Biochemist: A glutamine leads into a glycine-rich loop on our target, a GNAT family acetyltransferase from Methylobacter.

The target sequence is MMALSIAKAEKQDAEQIAALANAAYRGESSKQGWTTEADLLAGRRTETEEILRLIATDDSMFLLCKDGAELVGSVHLQKQADLVCLGMLAVRPSLQGRGVGKQLLLAAELAAQETWDVGKSVMTRHRMQA

The starting minibinder is MTKEELIAEFNRFVAEARAELAAGASEAVKRRFRYDLVDFTDRMQSDAEQRKLFPEIYALMEEVNQ

Folding the sequences together gives this model.
């Protein structure tokens, strides 16, 4: 059984988050279904600087899923008024079919309620486009 | 579960989800549908033929987000 843990990202996690997202884009591991089509079509990749900015922004956070010390999934949360936008969902392809994405979404709903007192969420195609 | 069984499960889910959305699904029900849609992509993403269903999944997610 995997020993999955989920926690809020810190600034030092930004490079690993970017690496996870880039792996999801560019190789056979890029076949996961929530990598956005727009980023794939444009050839764009996620830069560590963008992740750092999002981690540092108020009303923005990443949640990370780890299997032991290994980063296996991430999701971005952005508070907008009375809802949270969920996006940039990335899961290591080697863990496909293991429910990591669903666990990240469940944790994100709880974190949004605990952090921002919001109970409404939407999942944006920006992650799908990235 | 076979590939055919997963596709059949997805088709039943779509019919149910659209019926519930038309009837005015609650936020709790919509959250369940979002989790299920992500779970379907996770289960389907290793199979090129099943990934052909992703546009329908994306469209249904847009409906759920309403």

How do they meet?

Structural biologist: The binder's second helix sets Tyr35 and Val38 against target Leu105, and Asp42 against the loop backbone at Gly97 to Gly99. Its third helix reaches target Met123 and Arg125. All structures and outcomes here are computed predictions, untested by experiment. The best design so far serves as the reference.

Biochemist: Would the binder mutation Phe54Asn leave binding unaffected?

Structural biologist: No, predicted binding drops. Phe54, in the third helix, has no steady target contact, yet the variant lacks a reliable pose. The ring may support the binder's own fold.

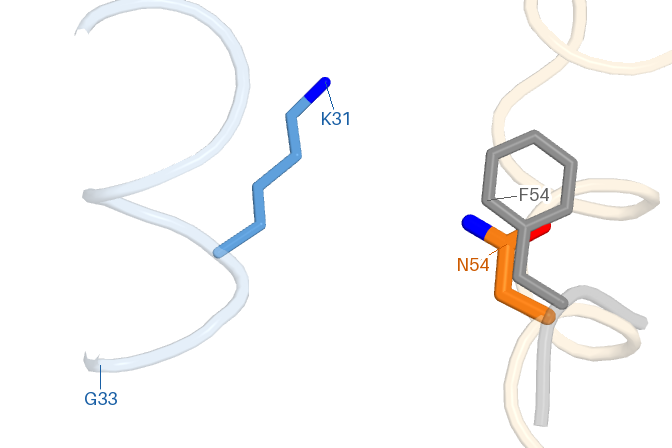
Phe54Asn near target Lys31 and Gly33, with the old side chain gray, the new orange and target residues blue. These views use one predicted model apiece and draw its polar contacts as dashes; the text counts only contacts that most of the models share.

Biochemist: Could Phe54Trp with Met61Arg boost affinity?

Structural biologist: No, predicted affinity falls sharply. Met61 rests on target Met123 in the reference, and the variant finds no convincing placement. Either the bulkier ring or the new charge could be responsible.

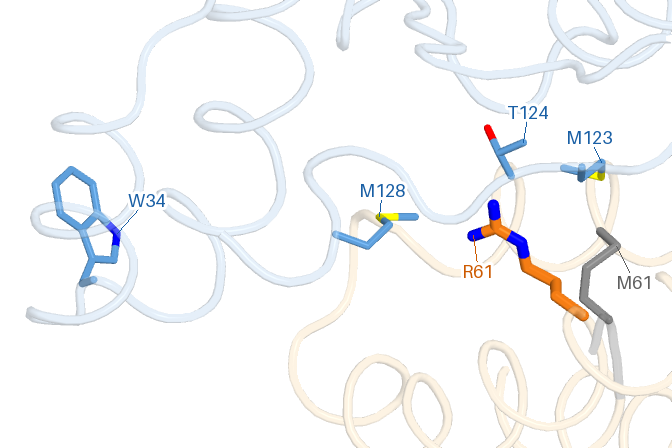
Met61Arg near target Trp34, Met123 and Met128.

Biochemist: How would binding shift with Gln45Asn?

Structural biologist: It is predicted to hold level. Gln45, ending the second helix, leans on target Gln96; the shorter amide hydrogen-bonds to that residue and the target's Ser29 backbone. Binder Val38 and Tyr58 lose packing on target Met123 and Met128, perhaps cancelling the gain.

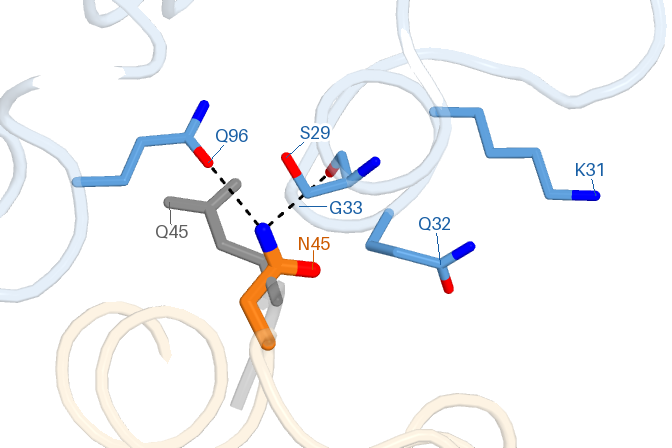
Gln45Asn near target Ser29 and Gln96.

Biochemist: Do Gln45Thr and Tyr58Val together make the binder less sticky?

Structural biologist: Yes, by prediction. Gln45 touches target Gln96, while Tyr58, in the third helix, lies against target Trp34 and Met128. The variant's pose is uncertain; either shorter side chain might fall short of its partners.

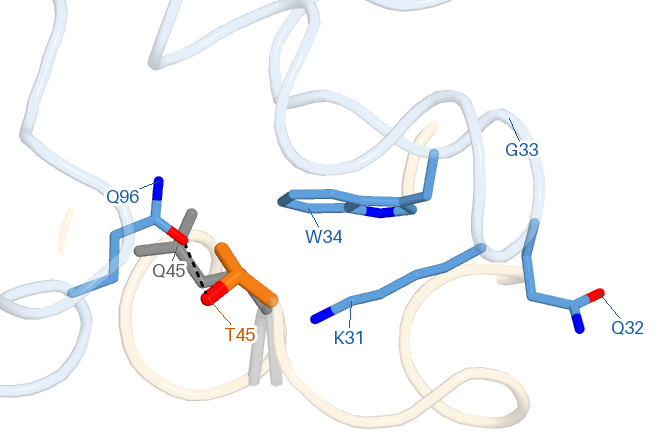
Gln45Thr near target Trp34 and Gln96.

Biochemist: Classify binding with Thr41Ile: increased, decreased or unchanged?

Structural biologist: Greatly increased in the model, so this becomes the reference. Thr41, in the second helix, makes no lasting contact, whereas isoleucine packs against target Leu89, plausibly burying greasy surface better than a hydroxyl-bearing residue can. The pose also moves: binder Arg31 forms a salt bridge with target Glu109, and binder Tyr35 hydrogen-bonds to Glu109 and the Leu106 backbone. Contacts with target Gly119 and Lys120 disappear.

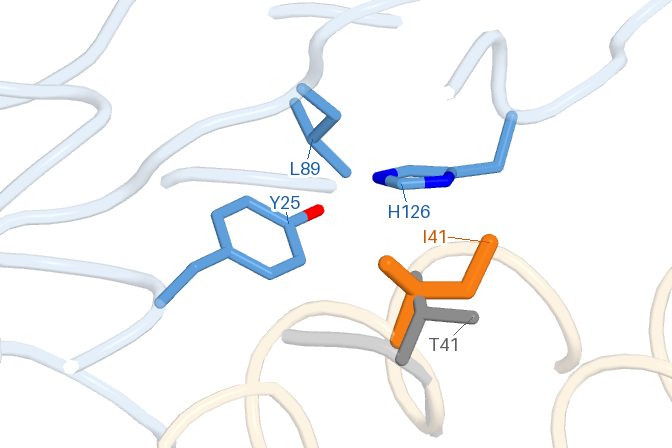
Thr41Ile near target Tyr25 and Leu89, with the old binder laid onto the new pose.

Biochemist: Would Tyr35Trp with Met61His leave binding as it is?

Structural biologist: No, predicted binding drops steeply. Tyr35 nestles among target Lys102, Leu105, Leu106 and Glu109, and Met61 now touches target Thr124. The variant has no dependable pose. Tryptophan is larger and lacks tyrosine's hydroxyl, but histidine may share the blame.

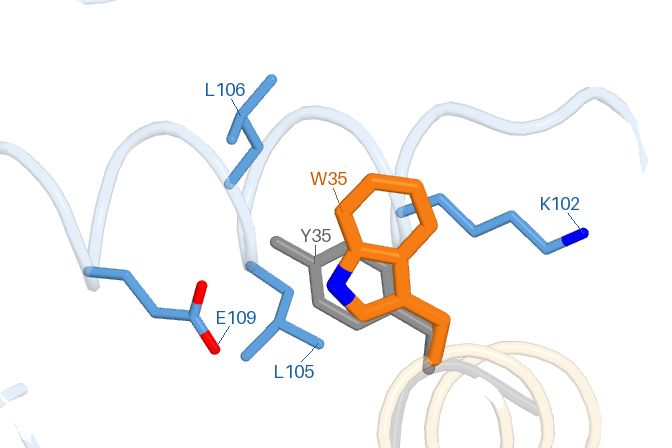
Tyr35Trp near target Lys102, Leu105, Leu106 and Glu109.

Biochemist: Could Tyr58Arg raise affinity?

Structural biologist: No, it is expected to reduce it greatly. Tyr58 now lies against target His126, and with arginine the binder cannot be placed confidently. A flexible cation probably substitutes poorly for a flat ring, especially near target Arg125.

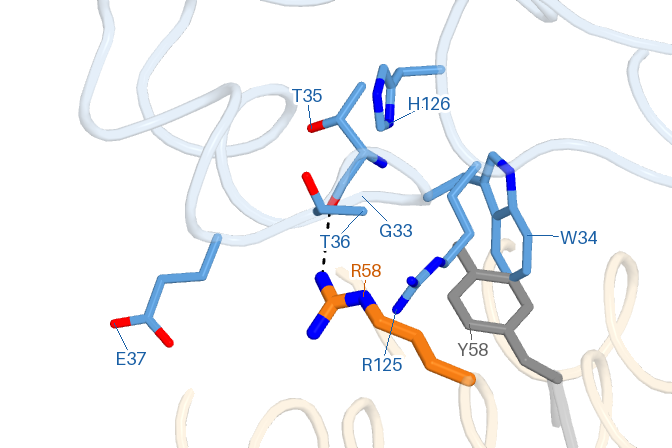
Tyr58Arg near target Arg125 and His126.

Biochemist: What happens to binding with Asp42Met?

Structural biologist: It would likely weaken a great deal. Asp42 touches target Val91 and hydrogen-bonds to the backbone of Gly97 and Gly101. Backbone NH groups in such loops often cradle an anion, which methionine cannot supply, and no clear pose emerges.

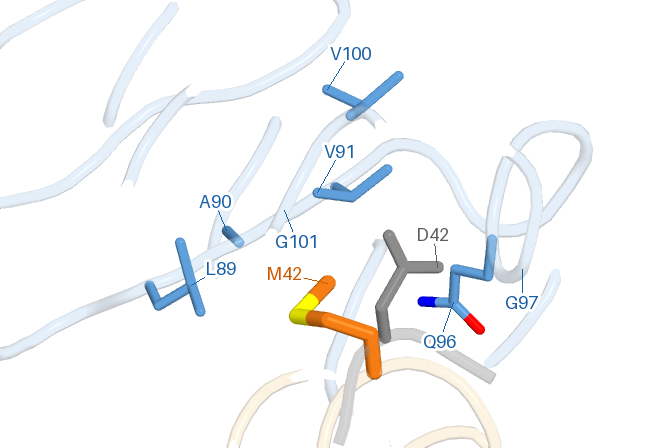
Asp42Met near target Val91, Gly97 and Gly101.

Biochemist: With Arg34Pro and Asp42Glu, is the binder less sticky?

Structural biologist: No, it is predicted to be stickier, and both mutations join the reference. Glu42 keeps the bonds to target Gly97 and Gly101 and adds packing on Gln96. In the second helix, Arg34 only grazes target Leu105, Glu109 and Val122, and proline just brushes Leu105. Binder Tyr35 loses its backbone bond to target Leu106. Glutamate's reach may help, but neither mutation can be credited separately.

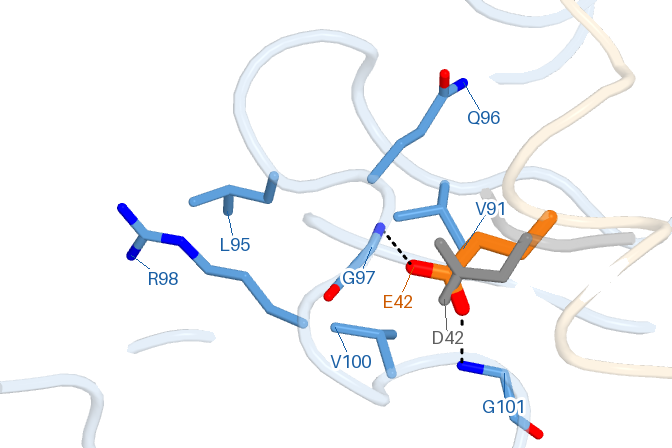
Asp42Glu near target Gln96, Gly97 and Gly101.

Biochemist: Is binding increased, decreased or unchanged by Ile41Thr with Glu42Asp?

Structural biologist: Greatly decreased, the model says. Threonine gives up target Leu89, while aspartate leaves Val91 and bonds to the backbone of Gly97 and Arg98 instead of Gly97 and Gly101. Binder Gln45 and Ser46 lose their hold on target Ala24, and Gln45 its bond to Leu89. This fits isoleucine's earlier benefit, though aspartate may contribute.

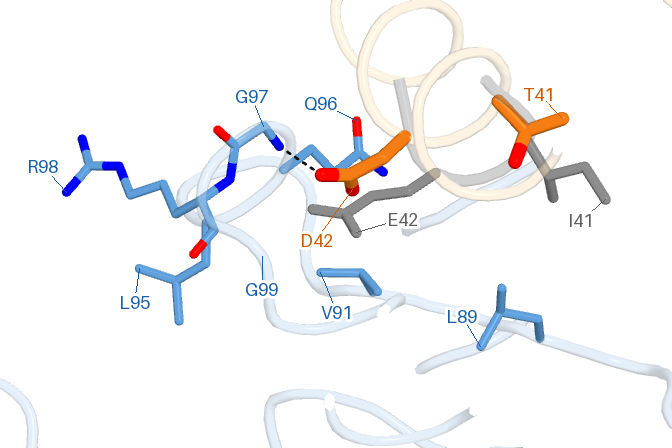
Glu42Asp and Ile41Thr near target Leu89, Gly97 and Arg98.

Biochemist: Would binding be unaffected by Met61Phe with Val64Ile?

Structural biologist: Yes, essentially, as modelled. Met61 only skims target Thr124, and phenylalanine settles on Met123. Neither residue at binder position 64 engages the target steadily. The reference stays.

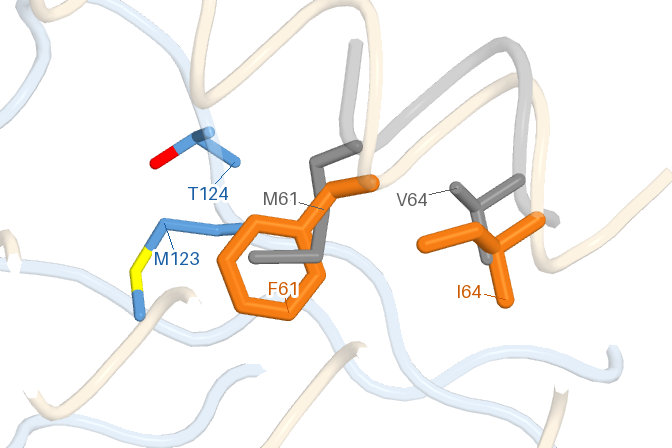
Met61Phe and Val64Ile near target Met123 and Thr124.

Biochemist: Could Gln45Trp with Arg51Gly strengthen binding?

Structural biologist: No, predicted binding is far weaker. Gln45 now packs against target Ala24 and Tyr25, hydrogen-bonding to Tyr25, Gln96 and the backbone of Leu89 and Val91. Arg51, in the third helix, also rests on Tyr25. The variant has no trustworthy pose: tryptophan may disrupt that network, and glycine may loosen the helix.

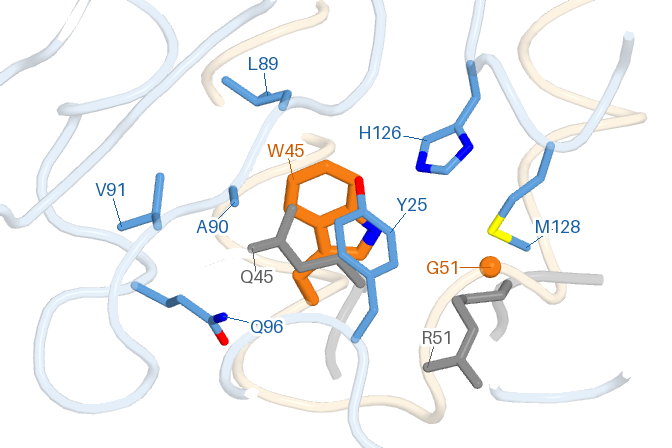
Gln45Trp and Arg51Gly near target Tyr25 and Gln96, with the variant laid onto the earlier pose.

Biochemist: How would binding respond to Glu42Gln?

Structural biologist: It would probably weaken severely. Glutamate holds the target's Gly97 and Gly101 backbone; glutamine has nearly the same shape, yet yields no settled pose. That suggests the negative charge itself matters.

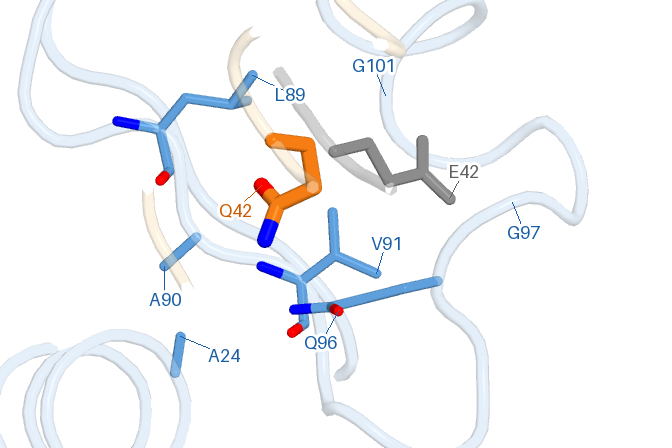
Glu42Gln near target Gly97 and Gly101.

Biochemist: Does Met61Phe alone make the binder less sticky?

Structural biologist: No, predicted stickiness is about equal. Where methionine glances off target Thr124, the ring lies along Ser121, Val122 and Met123. The contacts don't explain why this brings no gain. Methionine stays.

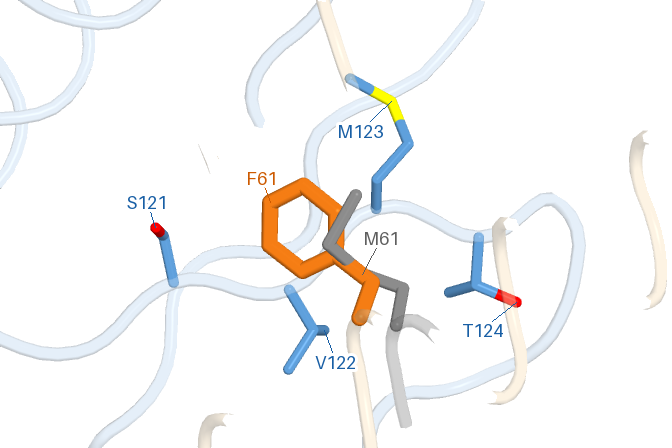
Met61Phe near target Ser121, Val122 and Met123.

Biochemist: How would you classify binding with Arg31Trp and Glu42Thr?

Structural biologist: Much decreased, by prediction. The pose shifts, and tryptophan, in the second helix, trades the salt bridge with target Glu109 for packing on Lys120. Threonine touches target Leu89 and Val91 without bonding to the loop. Either lost charge could be costly.

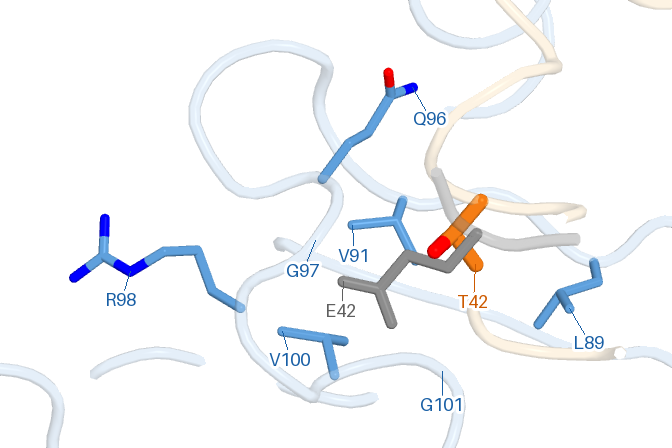
Glu42Thr near target Leu89, Val91 and Gly97.

Biochemist: Would Glu42Gln with Gln45Glu leave binding unchanged?

Structural biologist: No, computed binding drops heavily. The variant has no reliable pose to preserve Glu42's bonds to the target loop or Gln45's network. Glu42Gln alone is already very damaging, and an acid one helical turn away apparently cannot compensate.

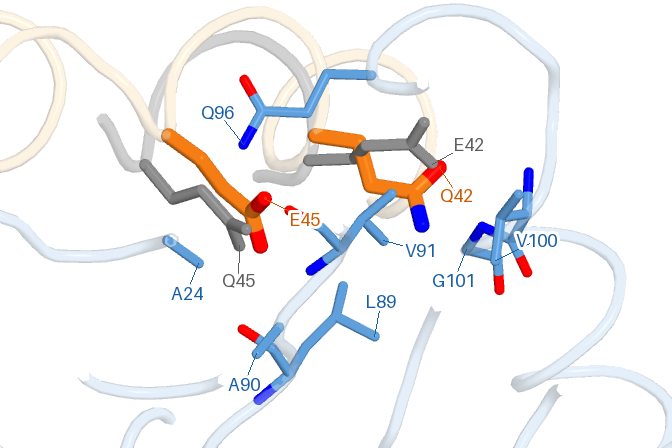
Glu42Gln and Gln45Glu near target Gln96 and Gly101, with the variant laid onto the earlier pose.

Biochemist: Could Glu42Ala improve affinity?

Structural biologist: No, a large loss is predicted, and the placement is uncertain. Alanine lacks glutamate's reach toward target Val91 and Gln96, and its carboxylate for Gly97 and Gly101. Relieving bulk evidently doesn't help.

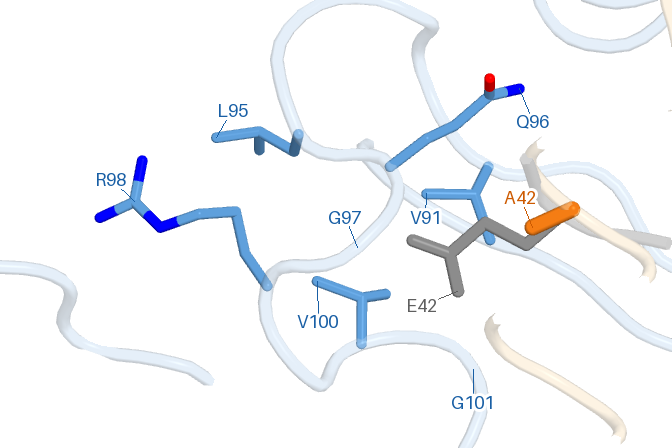
Glu42Ala near target Val91, Gln96, Gly97 and Gly101.

Biochemist: Which design comes out best?

Structural biologist: The one carrying Arg34Pro, Thr41Ile and Asp42Glu, with a confidently modelled interface and far better predicted binding than the start.

Its sequence is MTKEELIAEFNRFVAEARAELAAGASEAVKRRFPYDLVDFIERMQSDAEQRKLFPEIYALMEEVNQ

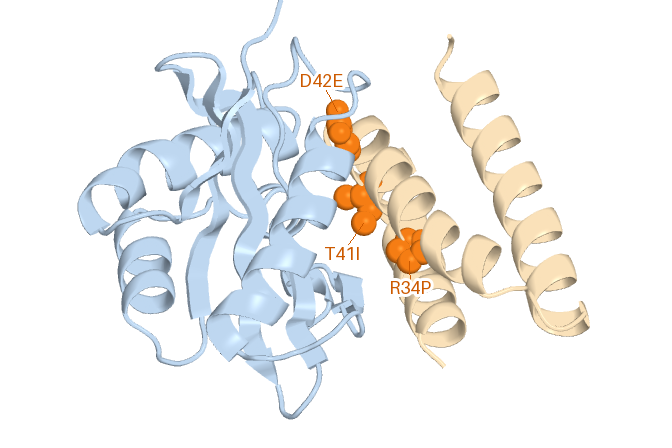
The final complex, target pale blue and binder pale orange, with side chains that differ from the start as orange spheres.

Biochemist: What does this target want from a binder?

Structural biologist: The predictions favor a carboxylate at binder position 42, facing the target's Gly97 and Gly101 backbone, and hydrophobic isoleucine at 41 against target Leu89. Glutamate is the acid in the best design, though its advantage over aspartate is never isolated. The predictions also favor keeping the binder's aromatic Phe54 and Tyr58, the latter ending up against target Arg125 and Gln129.

Less directly supported are binder Tyr35 against the target's Lys102 to Glu109 stretch, Gln45's amide near target Tyr25 and Gln96, and salt bridges from binder Arg31 and Glu62 to target Glu109 and Arg125, respectively. Binder position 61 accepts methionine or phenylalanine. The substitutions to avoid, by prediction, are uncharged residues at 42, a return to threonine at 41, asparagine at 54 and arginine at 58.